# Fitting a helical minibinder to SarZ

The chosen surface of the HTH-type transcriptional regulator SarZ posed a problem of mixed chemistry. Its helices, strands and loops put basic, acidic and small polar side chains beside a few nonpolar ones, so a partner had to bury surface without leaving charges stranded. Each trial mutated the working design, the best 92-residue minibinder so far, and was judged against it. All structures and effects on binding here were predicted, not measured.

Target sequence: MAVERPTEAAGPRLADFMCFAIYSANLAYGKAYKPILDELGVTYTQYIAIVALWENDHQTVRGLGENLFLESNTLTPILKKLEAQGYVRRRRDPSDERQVIVSLTDAGRALREKALPMNLVAATGLPSDEFDKLQKAVVTLRDNLRDHAQTHSR

Starting binder: HSAEDVIELLLYALENPEAFKEMYKNFAKEKYGMDEEDAEDNYEQFIDFIREFEEDMQNDPEEAELMLIELMEDKEFIDALLDAFNEFLAQQ

This is the structural model for those sequences.
């Protein structure tokens, strides 16, 4: 007796969706980062702000927001919390009082250095060349989708 | 646009939350192509900023000033929002 399987879905299956793969990978990263971020005492977004300033210190709030893909109204509360924790300093730009410069403190640098060995690279199970290829592919995907959305939102 | 224009918008939002919410969500949909859910989320983030700004105006005026400068650094956003707000006010 051969039973036909009429329930195979027409079109791509959920497991084949790129958007779902990225969404669920992000959830997995969030769960994996939680014990690390709890030990550091910061949120993910607070941490990447520290990393961004560690790479290029003395950024404007707008410039930092562009690097982090965050609007200024979202970023300001994050920076206020980091400043209260002693990790960053915010001051008016003496050369242009219409902007604020964000700087990393010694404590903020120490937090970044403490976090360096706590990374998740090994936990991905990917060889370093495959890790690098995947990371670049995801960045390309992000940039292409952002460009598409800008073109089709007119 | 001036700091005074921005402060007027922020105070209006606090005093007229339902009207501001409707204006802001329409702005987010028209200017940035957001759908209803994204516009609602974007509004909630902005109103949270505004409430924190109000608290700091009373408790830490120097911090409130930094918040205002930081918001105004996003000139394209703030100019577009003020234009939408002024059109909204003219239609009232």
């Amino acid at each position: 007796m051969a039973v036909e399987r009429p329930t195979e879905a027409a079109g791509p299956r959920l497991a084949d969706f790129m958007c779902f793969a990225i969404y669920s990978a992000n959830l997995a990263y969030g769960k994996a980062y939680k014990p690390i971020l709890d030990e550091l005492g910061v949120t993910y977004t607070q941490y990447i702000a520290i990393v961004a300033l560690w790479e290029n210190d003395h950024q404007t709030v707008r410039g930092l927001g562009e690097n982090l893909f965050l609007e200024s109204n979202t970023l300001t509360p994050i920076l206020k919390k980091l400043e209260a924790q002693g990790y960053v300093r915010r001051r008016r730009d003496p050369s242009d009082e219409r902007q604020v410069i964000v700087s990393l403190t010694d404590a903020g640098r120490a937090l970044r250095e403490k976090a360096l060995p706590m990374n998740l690279v090994a936990a991905t199970g990917l060889p370093s060349d495959e890790f690098d290829k995947l990371q670049k592919a995801v960045v390309t995907l992000r940039d292409n989708l952002r460009d598409h959305a800008q073109t089709h939102s007119r | 646009h001036s700091a005074e224009d921005v402060i007027e918008l922020l105070l209006y939002a606090l005093e007229n939350p339902e009207a501001f919410k409707e204006m802001y969500k329409n702005f987010a949909k028209e200017k940035y192509g957001m759908d209803e859910e994204d516009a609602e989320d974007n509004y909630e983030q902005f109103i949270d900023f505004i409430r924190e700004f109000e608290e700091d105006m009373q408790n830490d005026p120097e911090e409130a000033e930094l918040m205002l400068i930081e918001l105004m650094e996003d000139k394209e956003f703030i100019d577009a929002l003020l234009d939408a707000f002024n059109e909204f006010l003219a239609q009232q």

## Trial 1: p.Glu70Pro and p.Asp74Asn

Per the model, this pair probably lowered affinity sharply. Binder Glu70, in helix 4, had lain against target Val61 and Val100, hydrogen-bonded to Thr76 and formed a salt bridge with Arg90. No reliable pose remained. Proline would forfeit the polar bonds and strain the helix, perhaps outweighing any relief from neutralizing binder Asp74, a loop residue near target Glu71.

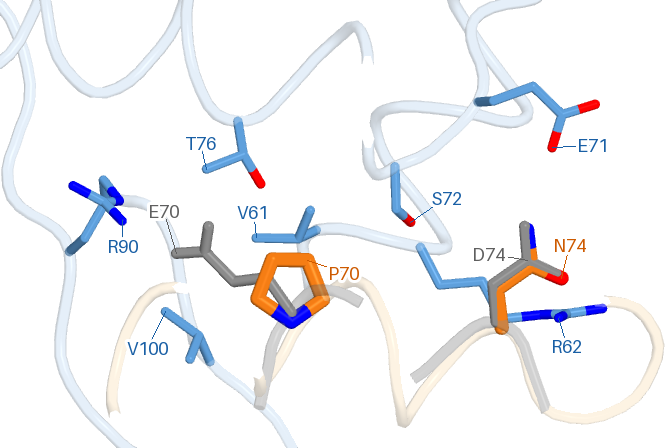
p.Glu70Pro and p.Asp74Asn overlaid on the earlier pose near target Glu71, Thr76 and Arg90, with old side chains gray, new ones orange and target residues blue. In every panel, a dashed line is a polar contact in that particular model; the text goes by what most predictions agree on, which may be fewer bonds.

## Trial 2: p.Phe49Leu and p.Glu73Tyr

The predicted interaction between SarZ and this variant suffered badly, and its placement became uncertain. Binder Phe49, in helix 3, had covered target Asn73 and Thr76, while binder Glu73, in helix 4, had hydrogen-bonded to the backbone of target Val61, Arg62 and Val100. Leucine offers less surface and tyrosine has no carboxylate, so either could have been responsible.

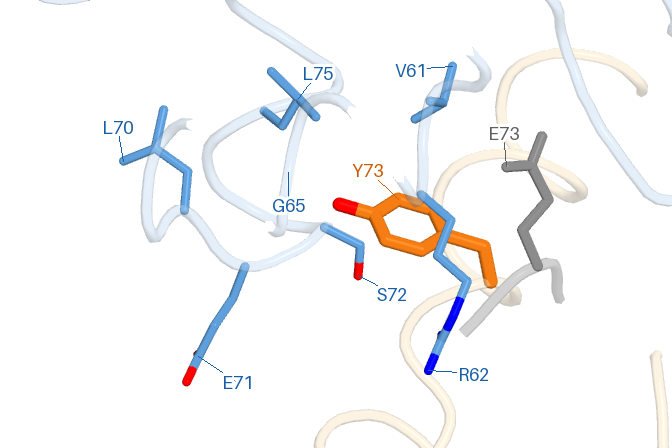
p.Glu73Tyr near target Val61, Arg62 and Glu71.

## Trial 3: p.Asp48Glu and p.Glu65Asp

These mutations were expected to leave affinity about the same. Binder position 48, in helix 3, made no lasting contact with either side chain. In helix 4, Asp65 kept the salt bridge that Glu65 had made with target Arg92, suggesting that this pairing tolerated a shorter reach. Neither mutation was kept.

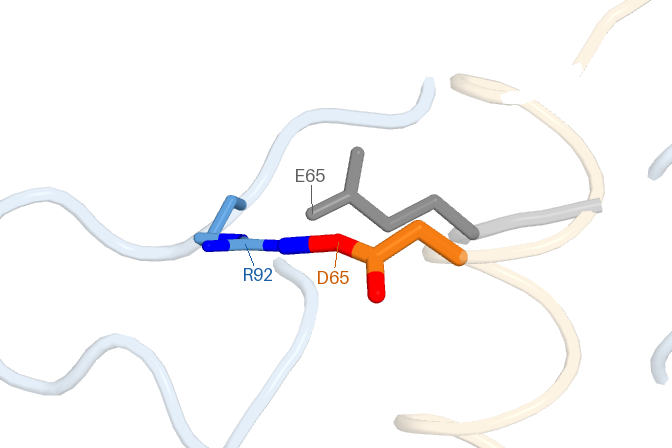
p.Glu65Asp beside target Arg92.

## Trial 4: p.Glu63Leu and p.Ile69Val

With these applied, predicted binding was greatly reduced, and the model could not settle on a pose. In helix 4, binder Glu63 had rested on target Lys80 and paired with Arg90, despite the like charge of nearby Glu83. Binder Ile69 had nestled against target Arg92, Arg98, Gln99 and Val100. Valine removed only a methyl group, so the lost charge seemed the likelier cause.

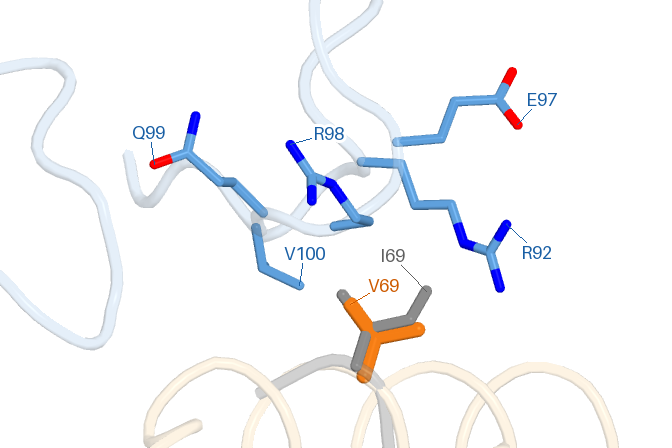
p.Ile69Val among target Arg92, Arg98, Gln99 and Val100.

## Trial 5: p.Glu70His and p.Glu73Met

The model suggested that this pair weakened affinity severely, leaving no trustworthy complex. Both carboxylates disappeared from neighboring turns of binder helix 4. Histidine would be a poor salt-bridge partner for target Arg90, and methionine a poor acceptor for backbone hydrogen bonds.

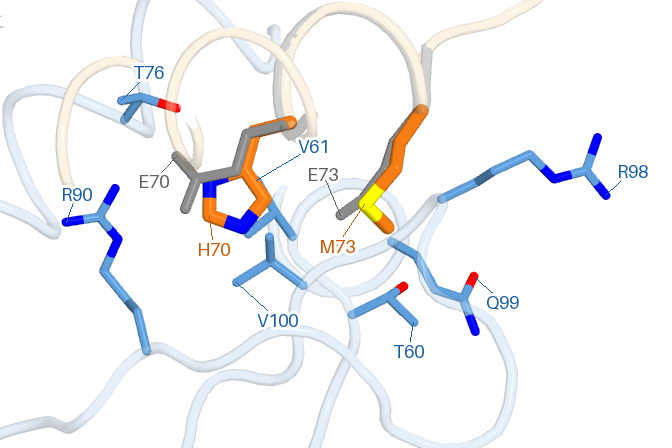
p.Glu70His and p.Glu73Met overlaid on the earlier pose near target Val61, Thr76, Arg90 and Val100.

## Trial 6: p.Ile69Tyr and p.Glu70Leu

The modelled interaction with this variant deteriorated heavily, again without a dependable pose. Leucine might have preserved binder Glu70's contact with the target valines, but not its bonds to Thr76 and Arg90. Tyrosine may also have crowded the space that binder Ile69 had occupied.

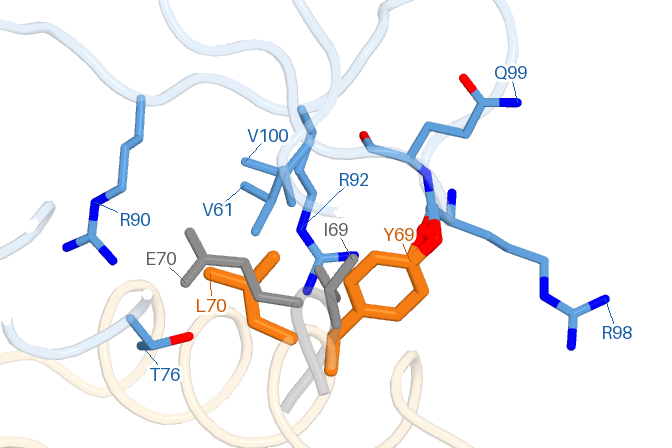
p.Ile69Tyr and p.Glu70Leu near target Thr76, Arg90, Arg92 and Val100.

## Trial 7: p.Glu63Ile and p.Met67Asn

These mutations were expected to lower affinity steeply, and the binder's position became unclear. Binder Met67, in helix 4, had stretched across target Thr76 and Lys80, which a short, polar asparagine would probably cover poorly. Isoleucine at binder position 63, like leucine before it, removed a charge partner for target Arg90.

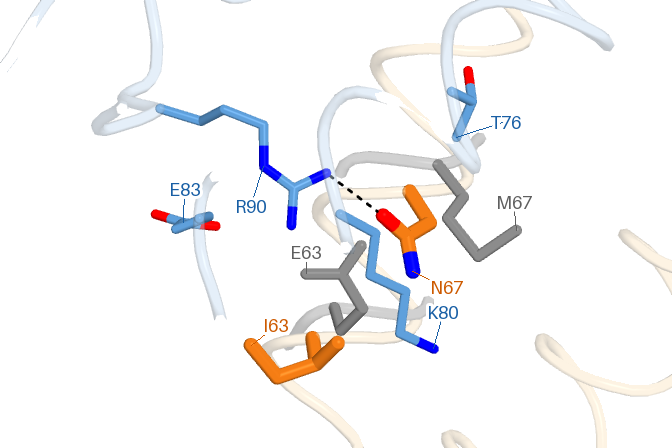
p.Glu63Ile and p.Met67Asn near target Thr76, Lys80, Glu83 and Arg90.

## Trial 8: p.Phe49Leu and p.Leu66Lys

With this pair, binding was presumably much reduced, and no credible pose emerged. Binder Leu66, in helix 4, had only grazed target Arg90, Arg92 and Val100, but lysine would bring positive charge close to those arginines. That possible repulsion could not be separated from losing the binder's Phe49 ring.

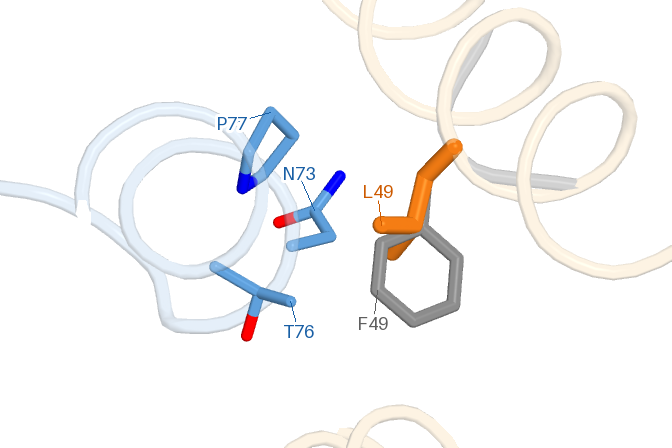
p.Phe49Leu overlaid on the earlier pose beside target Asn73, Thr76 and Pro77.

## Trial 9: p.Leu71Phe and p.Glu73Arg

Per the model, these mutations probably cost a great deal of affinity, with no well-defined placement. Binder Leu71, in helix 4, had merely brushed target Ser72 and Asn73, so the effect of enlarging it was unclear. Arginine at binder position 73 put a positive hydrogen-bond donor near target Arg62, where an acceptor had engaged the backbone.

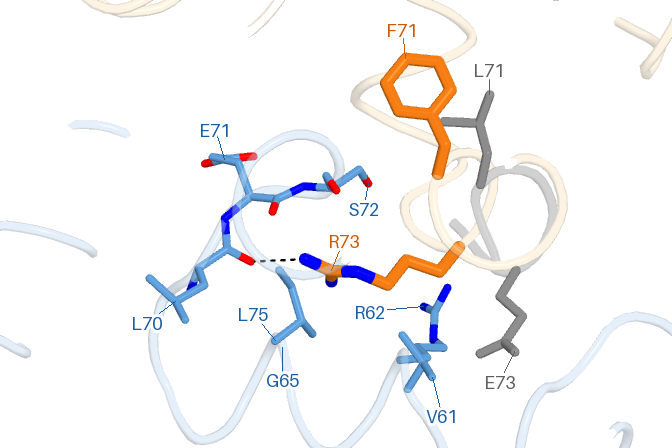
p.Leu71Phe and p.Glu73Arg near target Val61, Arg62 and Ser72.

## Trial 10: p.Gln45Asn, p.Phe46Met, p.Asp48Glu and p.Ile69Val

The predicted interaction between SarZ and this variant benefited, making it the working design. In binder helix 3, Asn45 retained the hydrogen bond to target Thr74, Met46 took over the packing against target Asn73, and Glu48 gained a salt bridge to target Lys81. Binder Val69 kept isoleucine's partners. Elsewhere, binder Tyr24 hydrogen-bonded to target Asn73, and binder Leu66 settled against target Arg92 and Val100.

No single mutation could take the credit, especially as p.Asp48Glu had appeared in trial 3 without benefit. Valine's acceptance here did strengthen the suspicion against p.Glu63Leu in trial 4.

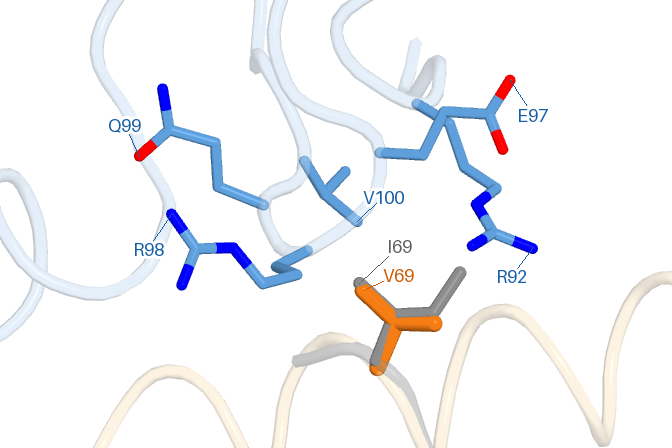
p.Ile69Val beside target Arg92, Arg98, Gln99 and Val100.

## Trial 11: p.Glu52Tyr, p.Glu73Gln, p.Asp74Tyr and p.Phe77His

This set was expected to lower affinity greatly. In binder helix 3, Tyr52 exchanged a salt bridge with target Lys80 for packing on Pro77, Lys80 and Lys81. Binder Gln73 kept only a remnant of glutamate's hydrogen-bond network, at target Arg62. Binder Tyr74 lost the hydrogen bond that aspartate had by then made to the target Ser72 backbone, bonding instead to that of Leu70 and leaning on Arg62, Glu71 and Ser72. In binder helix 5, His77 largely gave up phenylalanine's hold on target Glu71 and Asn73. The added aromatic contacts apparently did not repay these losses.

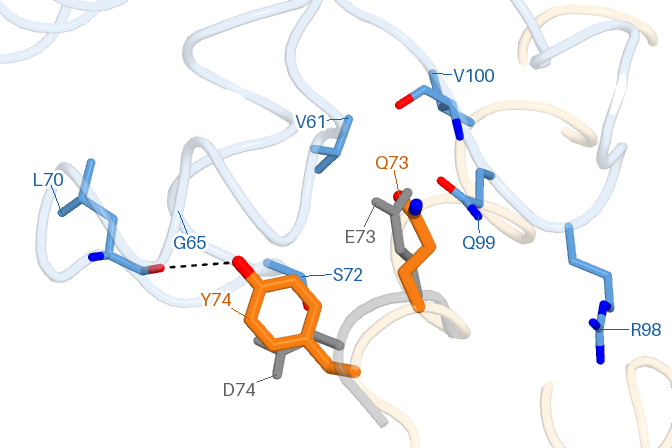
p.Glu73Gln and p.Asp74Tyr near target Val61, Leu70, Ser72 and Gln99.

## Trial 12: p.Asp38Gln and p.Glu52Leu

With these applied, predicted binding was enhanced, and both were carried forward. Binder position 38, in helix 3, made no sustained contact before or after. Binder Leu52 surrendered the salt bridge to target Lys80 but packed against that residue and Pro77, while binder Glu63 took up the lysine's charge. A proline ring and a lysine's hydrocarbon stem plausibly suited leucine. Tyrosine had made similar contacts, but its accompanying mutations prevented a fair comparison.

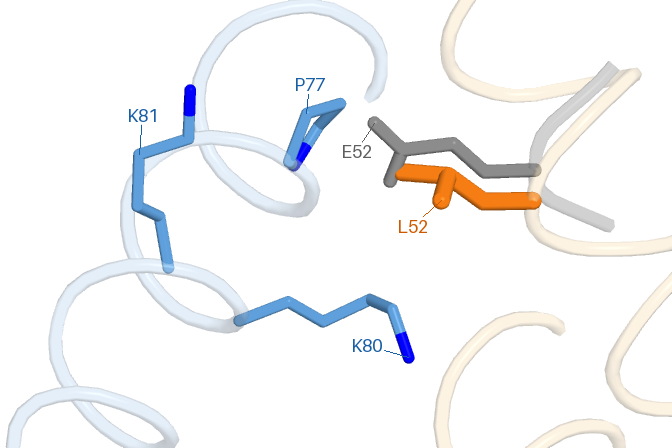
p.Glu52Leu beside target Pro77, Lys80 and Lys81.

## Trial 13: p.Ala28Val and p.Asp41Gln

According to the model, this pair probably did not alter affinity appreciably, and it was dropped. Neither binder site, in helices 2 and 3 respectively, touched SarZ consistently before or after. A hydrogen bond from binder Glu73 to target Thr60 disappeared without evident cost.

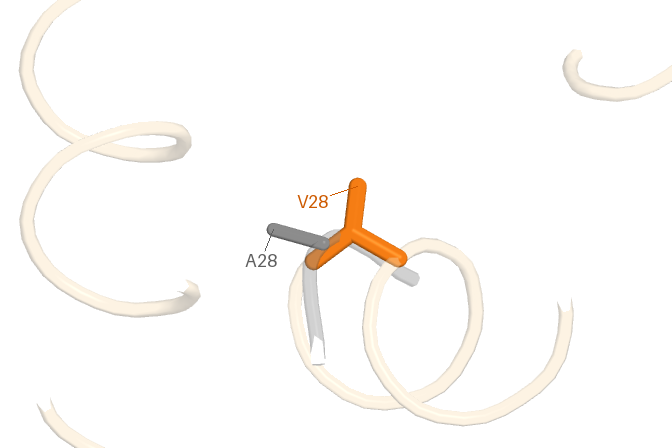
p.Ala28Val, with no target residue close enough to be drawn.

## Trial 14: p.Val69Ile and p.Glu73Asp

The modelled interaction with this variant improved, and it became the working design. Restoring binder Ile69 recovered contact with target Arg92, which valine had by then lost. Binder Asp73 relinquished glutamate's hydrogen bonds but formed a salt bridge with target Arg62, still resting against it and Gln99. Binder Tyr32 and Asp74 also gained hydrogen bonds to target Glu71 and Ser72, respectively.

Although either mutation might have driven the gain, aspartate was the only replacement at binder position 73 that kept the charge, and the only one in an improved variant. Negative charge therefore seemed more important than the original backbone bonds.

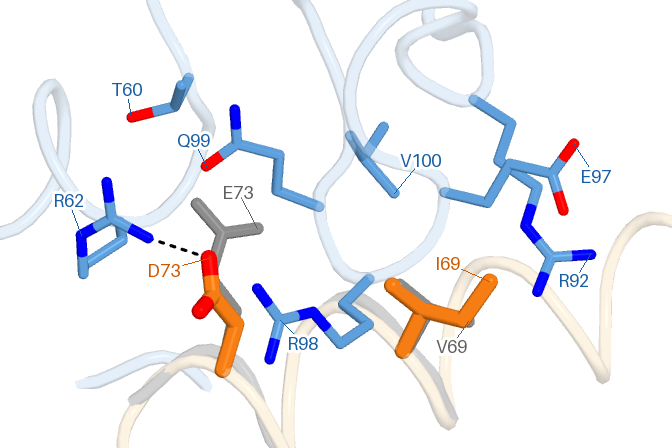
p.Val69Ile and p.Glu73Asp near target Arg62, Arg92, Gln99 and Val100.

## Trial 15: p.Tyr24Thr, p.Glu30Tyr, p.Phe49Thr and p.Asp74Leu

These mutations were expected to reduce affinity drastically, and no convincing pose survived. Binder Tyr24, in helix 2, had hydrogen-bonded to target Asn73, and binder Phe49 had spanned target Asn73, Thr76 and Pro77. Threonine was probably too short for either role. Leucine could not reproduce binder Asp74's hydrogen bonds to target Ser72. Binder Glu30 had scarcely reached target Arg154, so its contacts explained little.

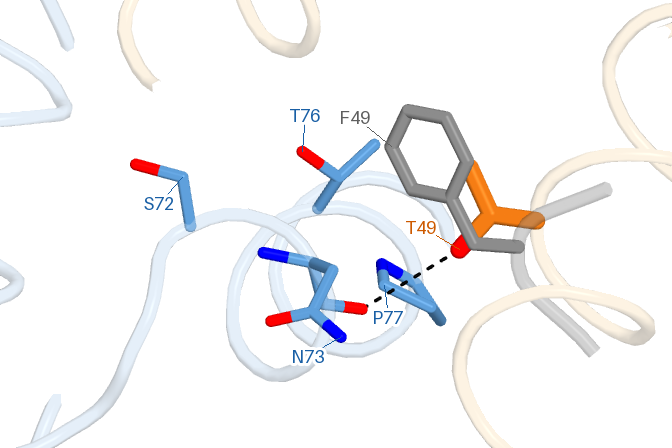
p.Phe49Thr near target Asn73, Thr76 and Pro77.

## The final design

The best design came from trial 14, with a confidently modelled interface and far better predicted binding than the start. It carried p.Asp38Gln, p.Gln45Asn, p.Phe46Met, p.Asp48Glu, p.Glu52Leu and p.Glu73Asp, with Ile69 restored.

Final binder: HSAEDVIELLLYALENPEAFKEMYKNFAKEKYGMDEEQAEDNYENMIEFIRLFEEDMQNDPEEAELMLIELMDDKEFIDALLDAFNEFLAQQ

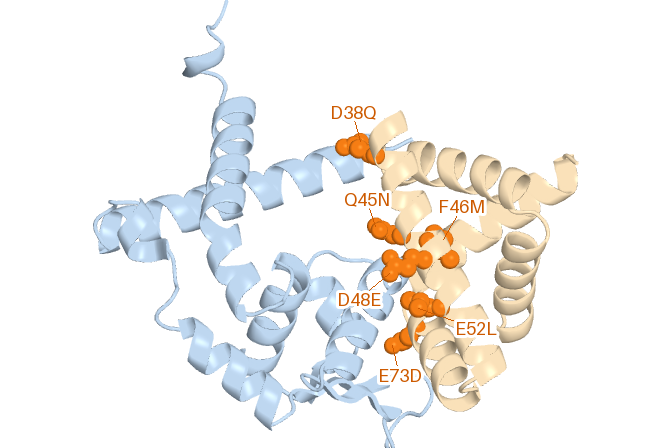
The final complex, with SarZ pale blue, the binder pale orange and side chains that differ from the start as orange spheres.

## What SarZ wants from a binder

The predictions favored acidic side chains facing the target's basic ones: binder Glu63 toward Lys80 and Arg90, Glu70 toward Arg90 and Thr76, Asp73 toward Arg62, Asp56 toward Lys80, and either acid at position 65 toward Arg92.

They also favored nonpolar coverage. Binder Met46, Phe49, Leu52 and Met67 lay along the target helix from Asn73 to Lys80, binder Leu66 and Ile69 met target Arg92 and Val100, and binder Phe77 covered target Glu71 and Asn73. Hydrogen bonds completed the interface, from binder Tyr24, Tyr32, Asn45 and Asp74 to target Asn73, Glu71, Thr74 and Ser72, respectively.

Because mutations always came in groups, these preferences remained inferences. The predictions argued against removing the negative charge at binder positions 63, 70, 73 or 74, shrinking Phe49 or Met67, putting a bulky ring at position 69, or placing positive charge beside the target's arginines.